Interface review of a minibinder against phosphoglycolate phosphatase

The target is a phosphoglycolate phosphatase from Burkholderiales. The site is a surface of helices and adjoining loops that offers hydrophobic side chains, exposed backbone and an arginine.

Target sequence: MFDLDGTLVATAGEIQDAVNDTLQQFGLPLVEERQVRDWIGHGTRTLLAQAIAFAAARPAELVRASDSFETLAAEFARHYGRRCGTRSRLYPRVREVLWELRRCGVRLAVVTNKEQAFTNLVLQQHGLTPLLDAVLNGDTAPAKKPDPGGLRACMAAFGAPPRQCLLVGDSSIDVAAARAAGVPVWAVTYGYNMGQPIAQAAPDRLLADLQPLLGLAAAHGLAPHAPTPARQ

Starting design, a 79-residue minibinder: GLSLAEKLRRLMARLERVAEVAYAEAARAFDQLAAKIRRALDAASREGVSEETRREIERTIRNLDVIIGLLEESYGVPR

Predicted complex (target, then binder):
């Protein structure tokens, strides 16, 4: 099981673009990518509320509660729908590792707090959709991480016990969800953790990239038995 | 009823009331919104405004109403 933003795909740049399109449309000061990175993790509505709260110097909870927030959120969704895939990129070796794991017979899933429409666009734009056996997003999961509901639903769908599963994420939200689900969790160091070092969340292992996952498959006696895909 | 200029003057008055409560906290946002209103008002006051320009100003008015409304709500300022 994998998180999407900050784990598989570097998405902060295009999220920033969509936020700034929205802020500019409504006459508010723009935000920097570094700030956007700190707001990733709880879904895009929460992220937008935090961006507006920063730009307008107001508490995010009051922004979220405003009658006007739904209009702002609708315009953000329009901008982000247009921006998805325009400035995001796969992290190094992500596609290769996922493809090799699949060849070894490993079932692959994404569990993300990102909303369904945007999750589907990002996965499609980066060619990840055909590699995945399940996708649980912020609209289709029983609850958003750190609630374990999405992880539990994925394990039930695969018929796999927690000890045969691994969550790979980038934030303390992922570590908390995995702990609550009884699933081992590895965390990448290059992702988005709300401005804090991911090591503080005490994942079972820290990753500089996804390659160690291939060693895990080999250690469990899994071997490639699917044809090599055509070169891209 | 109201002309584009009158709508923009009303938006400026609303923004000024919110700013009386909160300018020190959000000076950047208030200054930017005021500048946006002033530019739109200048454009609306020019002779021979094209239909395209008029539609753009109308969109600007709608967007300003939304964000000024949000600011009014968040600071507890009556509309």
């Amino acid at each position: 099981m994998f998180d999407l933003d900050g784990t598989l795909v570097a998405t902060a740049g295009e999220i920033q673009d969509a936020v700034n399109d929205t802020l500019q449309q409504f006459g508010l000061p723009l935000v920097e990518e570094r700030q956007v990175r700190d707001w990733i993790g709880h879904g895009t509505r929460t992220l937008l509320a935090q961006a507006i709260a920063f730009a307008a110097a107001r508490p995010a909870e009051l922004v979220r509660a405003s009658d006007s927030f739904e209009t702002l959120a609708a315009e953000f969704a329009r901008h982000y729908g247009r921006r998805c895939g325009t400035r995001s990129r796969l992290y190094p070796r992500v596609r290769e590792v996922l493809w090799e794991l699949r060849r070894c017979g490993v079932r692959l899933a994404v569990v993300t707090n990102k909303e369904q429409a945007f999750t589907n666009l990002v996965l499609q734009q980066h060619g990840l959709t055909p590699l995945l056996d399940a996708v649980l997003n912020g609209d289709t999961a029983p609850a958003k991480k750190p609630d374990p509901g999405g992880l539990r639903a994925c394990m039930a769908a695969f018929g796999a016990p927690p000890r045969q599963c691994l969550l790979v994420g980038d934030s303390s939200i992922d570590v908390a969800a995995a702990r609550a689900a009884g699933v081992p969790v590895w965390a990448v160091t290059y992702g988005y953790n709300m401005g804090q070092p991911i090591a503080q969340a005490a994942p079972d292992r820290l990753l500089a990239d996804l390659q160690p996952l291939l060693g895990l498959a080999a250690a469990h006696g899994l071997a490639p038995h699917a044809p090599t895909p055509a070169r891209q | 009823g109201l002309s584009l200029a009158e709508k923009l003057r009303r938006l400026m008055a609303r923004l000024e009331r919110v700013a009386e409560v909160a300018y020190a906290e959000a000076a950047r946002a208030f200054d930017q919104l005021a500048a946006k209103i002033r530019r739109a008002l200048d454009a609306a006051s020019r002779e021979g405004v094209s239909e395209e320009t008029r539609r753009e100003i109308e969109r600007t008015i709608r967007n300003l109403d939304v964000i000024i409304g949000l600011l009014e709500e968040s600071y507890g300022v009556p509309r």

Binder helix 1 runs along target Gln24, Gln25, Gly27 and Pro29 and forms a salt bridge with target Arg58. Helix 2 covers the target's Phe26, Leu28, Thr71 and Leu72, follows its Ser66 to Ser68 loop, and ends against the same arginine. All structures and effects described here come from computation, and none from experiment. Each candidate is made from, and compared with, the best design so far, called the parent.

1. A26S adds a hydroxyl to a helix 1 alanine that only grazes target Ala56 and Ala57. Predicted affinity rises, and this candidate becomes the parent. Ser26 hydrogen-bonds to the backbone of target Ala56, while binder Tyr75 gains a hydrogen bond to target Arg58 and binder Ala29 loses contact with target Pro29. The gain probably comes from pairing an exposed backbone group with very little added bulk.

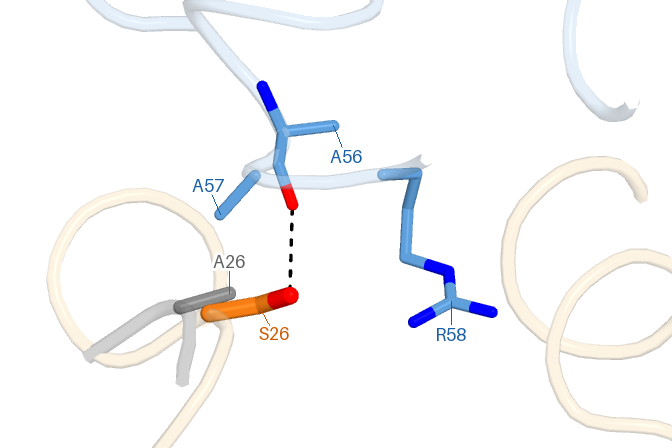
A26S beside target Ala56, Ala57 and Arg58, with the old side chain in gray, the new one in orange and target residues in blue. The close-ups each come from a single predicted structure, whose polar contacts are dashed; only those that persist from model to model count as bonds in the text.

2. E25Y and V66H change both helices. Binder Glu25 forms the salt bridge with target Arg58, and binder Val66 rests on target Phe26, Thr71 and Leu72 while its backbone hydrogen-bonds to target Ser68. The result is a large predicted loss. No reliable bound arrangement emerges, so the new contacts are unknown. Losing the charge pair, placing a polar ring on a hydrophobic patch, or both could be responsible.

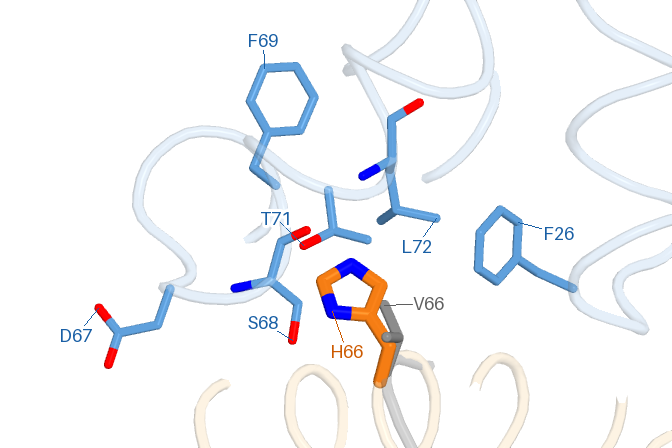
V66H overlaid on the parent's pose, with target Phe26, Asp67, Ser68, Phe69, Thr71 and Leu72.

3. V66L and L70N alter neighboring turns of helix 2, where Val66 covers the patch around target Phe26 and Leu70 lies against target Val63, Ser66 and Ser68. The candidate badly underperforms in silico and cannot be placed on the target with confidence. Leucine may fit poorly in the valine's space, and asparagine gives up nonpolar surface, but the two effects cannot be separated.

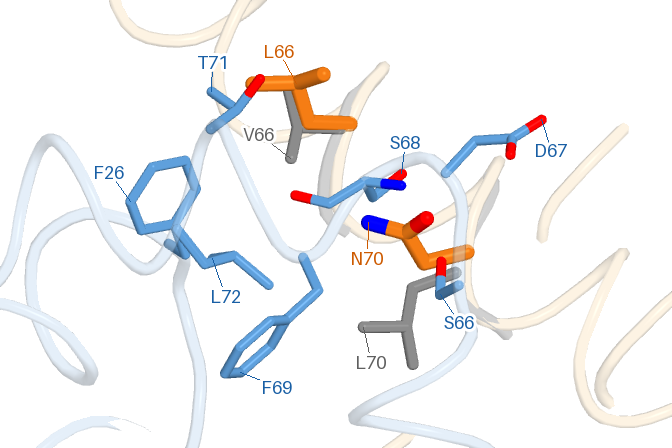
L70N and V66L overlaid on the parent's pose, with target Phe26, Ser66 to Phe69, Thr71 and Leu72.

4. K36A and S74G trim opposite ends of the interface. Binder Lys36 hydrogen-bonds to the backbone of target Gln24 and Gln25. Binder Ser74 bonds to target Arg58 through both side chain and backbone, and touches target Leu62. Predicted affinity falls sharply, leaving no dependable model of the complex. Each edit removes a hydrogen-bonding group, and glycine may also loosen the end of helix 2, so either could be at fault.

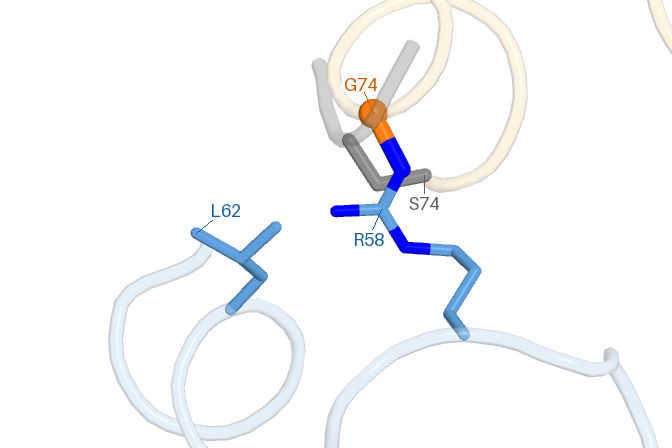
S74G with target Arg58 and Leu62.

5. Q32L replaces a glutamine that leans on target Pro29, and V66K replaces the valine over target Phe26, Thr71 and Leu72. Together they are predicted to destabilize the complex severely, and the binding mode becomes uncertain. The cost of burying a charge on that largely nonpolar patch is a plausible cause, though this pair alone cannot establish it.

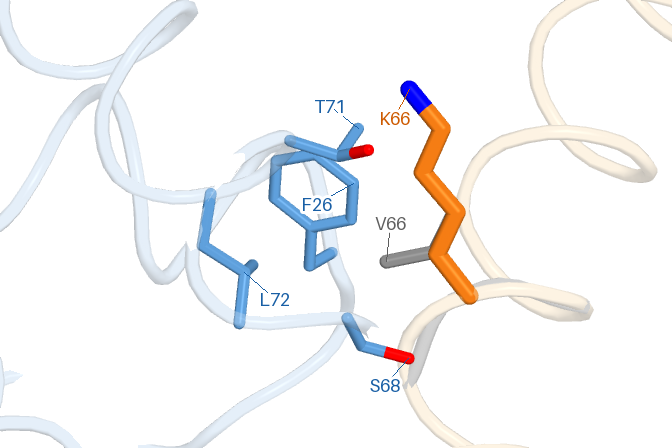
V66K overlaid on the parent's pose, with target Phe26, Ser68, Thr71 and Leu72.

6. L71G removes a helix 2 side chain that makes only glancing contact with target Ala56 and Arg58. A large predicted loss follows, with no well-defined placement on the target. Such faint contacts do not explain it. Leu71 may support the binder's own packing, or glycine may weaken the helix that presents binder Leu70 and Ser74.

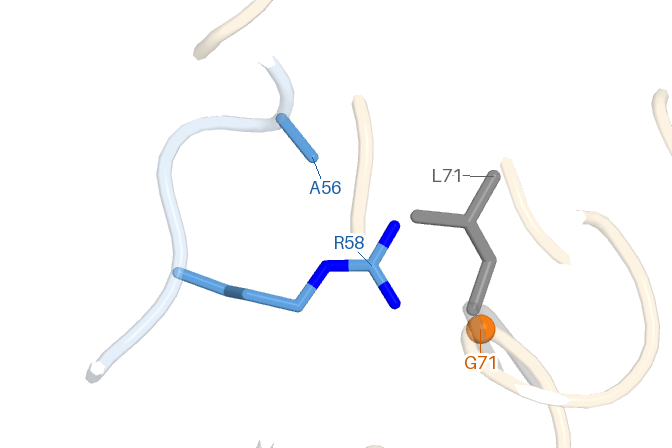
L71G with target Ala56 and Arg58.

7. A22G in helix 1 and E56R in helix 2 change binder residues that have no consistent contact with the target. This candidate outperforms the parent in silico, and both edits are carried forward alongside A26S. Neither new residue engages the target, so the contacts offer no explanation. An indirect effect on the binder's shape or charge is possible, and neither edit can be credited alone.

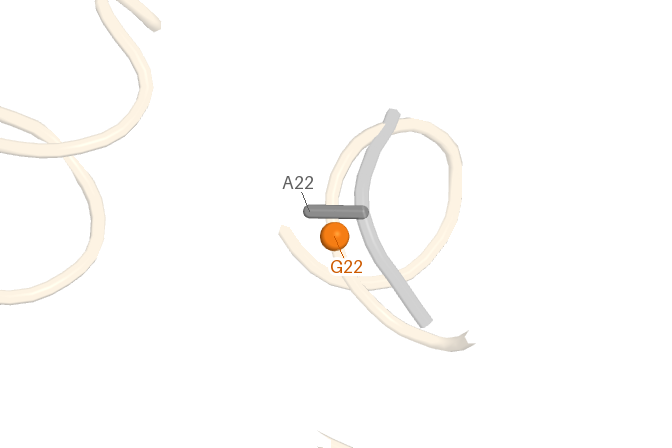
A22G, with no target residue near enough to draw.

8. R9E reverses the charge of a helix 1 residue outside the interface. Predicted affinity is essentially unchanged, and the parent stays. Glu9 also makes no lasting target contact, which probably explains the tolerance. Binder Lys36 picks up contact with target Gly27, without evident benefit.

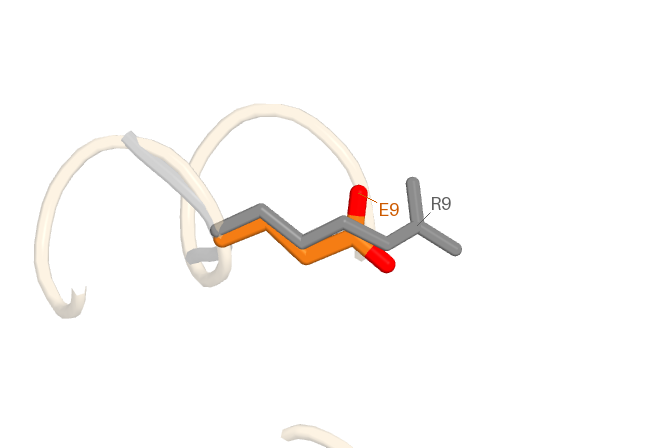
R9E, with no target residue within drawing range.

9. Q32L, now alone, puts a nonpolar side chain in place of the glutamine against target Pro29. The candidate is level with the parent in silico and is not kept. Leu32 rests on the same proline, suggesting that this contact does not need the amide. This points to V66K as the likelier cause of the loss in candidate 5, although the parent has since changed.

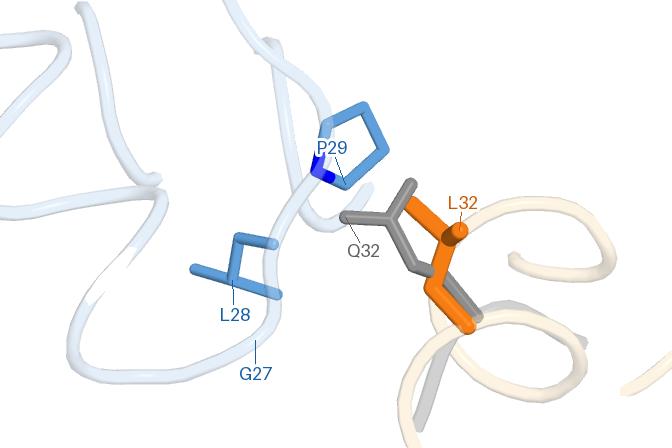
Q32L with target Gly27, Leu28 and Pro29.

10. S26Y and L33M replace the serine bonded to the backbone of target Ala56 and the leucine lying on target Gly27. Predicted affinity falls steeply. Yet Tyr26 packs against target Ala56, Ala57 and Arg58 and hydrogen-bonds to their backbone and to the arginine side chain. Met33 keeps the Gly27 contact, and binder Ala29 again meets target Pro29. These richer contacts do not account for the loss. The ring may shift the binder's seating, but a cost from methionine cannot be excluded.

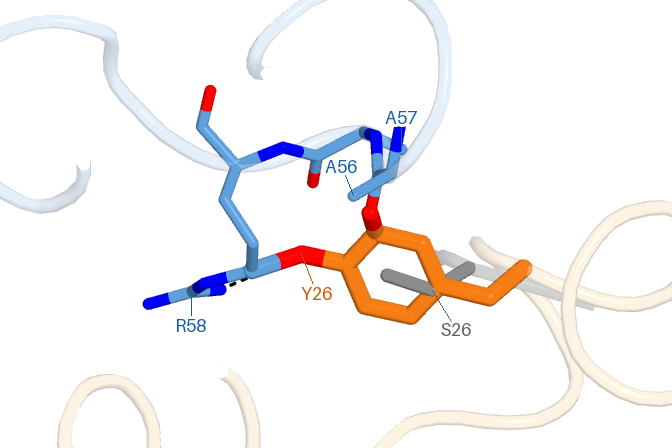
S26Y with target Ala56, Ala57 and Arg58.

11. K36R keeps the positive charge of the lysine that bonds to the backbone of target Gln24 and Gln25. There is no clear predicted gain or loss, and lysine is retained. Arg36 bonds only to the Gln24 backbone, so a long, positive hydrogen-bond donor of either kind appears adequate.

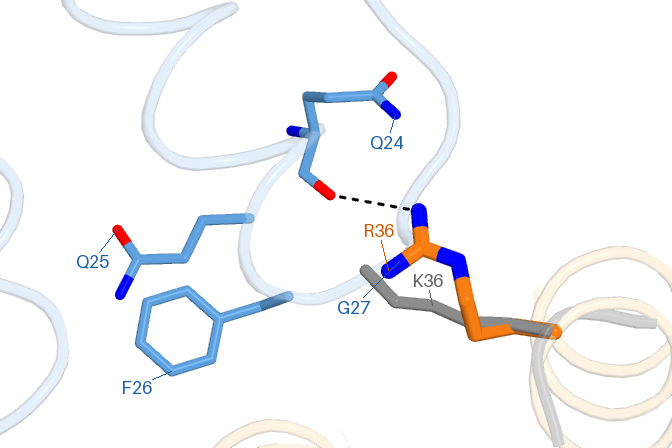
K36R with target Gln24, Gln25, Phe26 and Gly27.

12. Q32W brings a large aromatic ring to the position where glutamine meets target Pro29. The predicted stability of the complex holds steady, and the edit is set aside. Trp32 spreads over target Leu28, Pro29 and Leu30, while binder Lys36 gains contact with target Gly27 but loses its bond to the backbone of target Gln25. The changes may cancel, or extra packing here may be worth little.

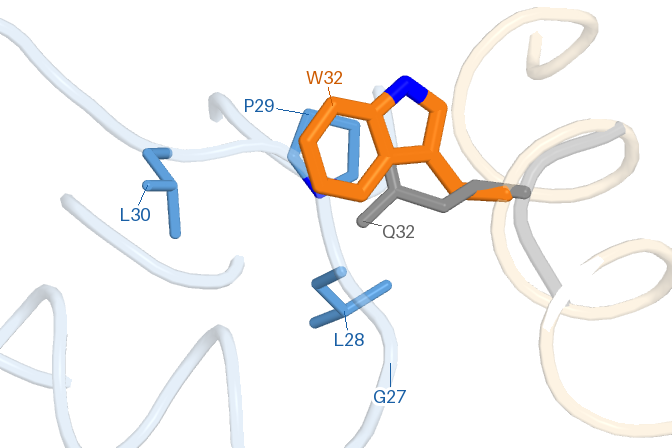
Q32W with target Gly27, Leu28, Pro29 and Leu30.

13. D42E in helix 1 and V49L in a binder loop lengthen side chains that have no regular partner on the target. The candidate matches the parent in silico, and neither edit is adopted. Both new residues remain off the interface and keep their chemical character, which likely explains the lack of effect.

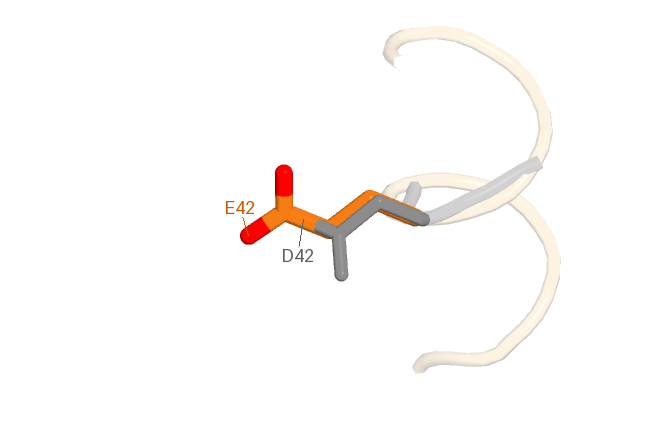
D42E, with no target residue close enough to show.

14. G69H adds a side chain to helix 2 where glycine just brushes target Ser68. Predicted affinity stays about the same, so glycine remains. His69 only skims target Asp67 and Ser68, suggesting that the ring finds room but no useful partner.

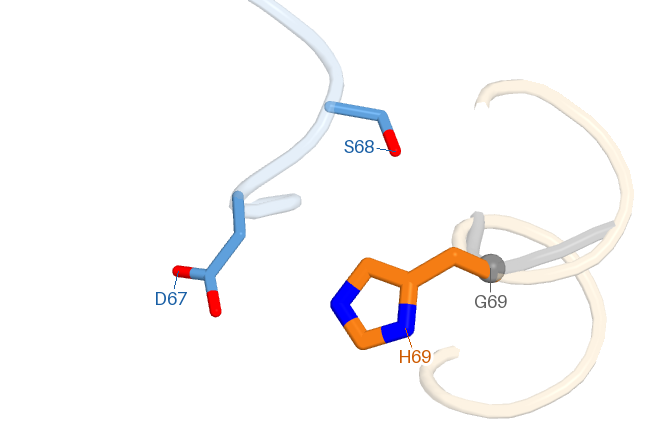
G69H with target Asp67 and Ser68.

15. S26Y, this time alone, replaces the serine that bonds to the backbone of target Ala56. It is predicted to destabilize the complex greatly. Tyr26 lies against target Ala57 without that hydrogen bond, and binder Ala29 returns to target Pro29. Tyrosine is thus enough to produce a loss like that of candidate 10. Because it fares poorly with or without hydrogen bonds, its bulk is the likely problem.

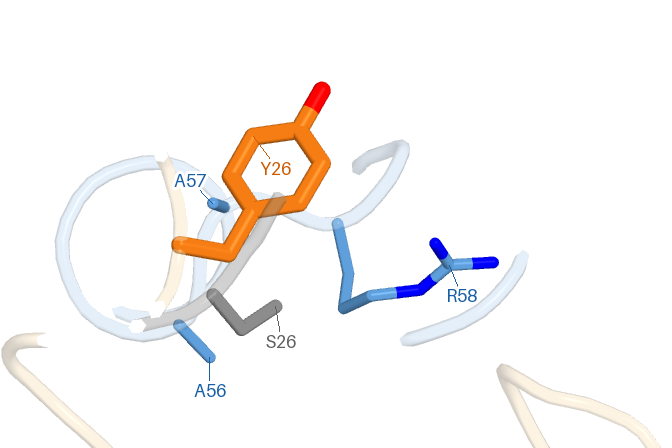
S26Y beside target Ala56, Ala57 and Arg58.

16. R9E and E16Q alter the charge of helix 1 at positions that do not engage the target. The pair is neutral in silico, and the parent is unchanged. Neither Glu9 nor Gln16 forms a persistent target contact, consistent with charge at these positions mattering little.

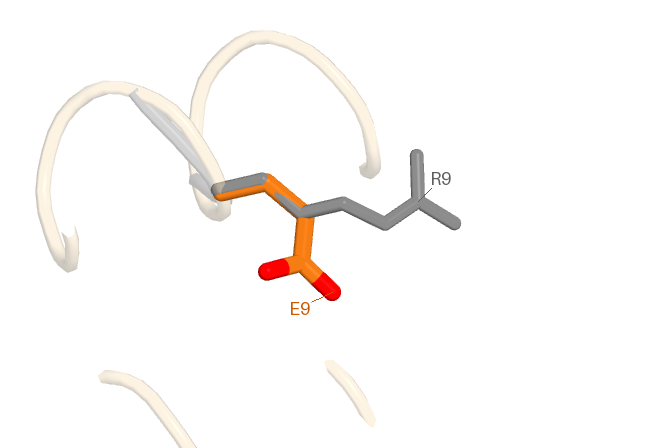
R9E, with no target residue near enough to appear.

17. E73K reverses the charge of a glutamate that lies against target Ser66 and Asp67, hydrogen-bonding to the serine and to the aspartate's backbone while sitting near its negative charge. Predicted affinity hardly moves, and glutamate is kept. Lys73 has only marginal contact with target Asp67. Relief of the repulsion may offset the lost hydrogen bonds and packing.

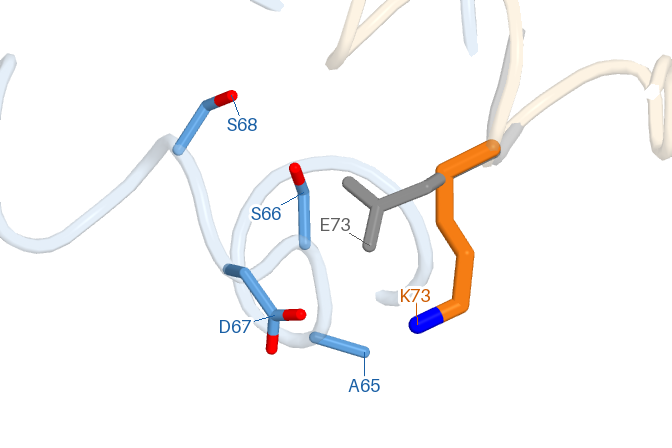
E73K with target Ala65, Ser66, Asp67 and Ser68.

The best design overall is candidate 7, carrying A22G, A26S and E56R. It far outperforms the starting design in silico, and its interface is predicted with confidence.

Final sequence: GLSLAEKLRRLMARLERVAEVGYAESARAFDQLAAKIRRALDAASREGVSEETRRRIERTIRNLDVIIGLLEESYGVPR

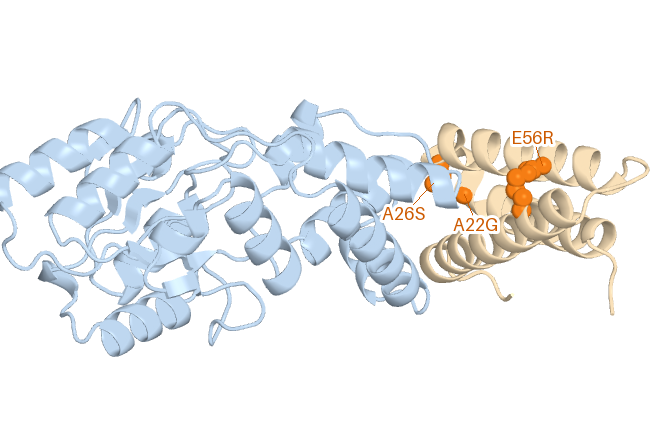
The whole final complex, with the target in pale blue, the binder in pale orange and the side chains that differ from the start as orange spheres.

The predictions favor an aliphatic face on binder helix 2: Val66 on target Phe26, Thr71 and Leu72, Ile67 on target Phe26 and Leu28, and Leu70 on target Val63, Ser66 and Ser68. Every candidate that replaces Val66 with a larger or more polar residue suffers a large predicted loss, although each carries a second edit. The case for Ile67 rests on its contacts alone.

Around that face, the predictions favor polar groups that meet the target's backbone and its Arg58. The clearest preference is for a small hydrogen-bond donor, serine, at binder position 26, while lysine or arginine serves at position 36. Binder Glu25, Ser74 and Tyr75 surround target Arg58 and are sensible to keep, though none is tested alone. Binder positions 32, 69 and 73 accept the substitutions tried without a predicted gain.

The predictions argue against a bulky ring at binder position 26, glycine in place of Leu71 and, less directly, bulk or charge at position 66. They also caution against judging an edit by its contacts alone, since added packing can bring nothing and residues that scarcely meet the target can still change predicted affinity.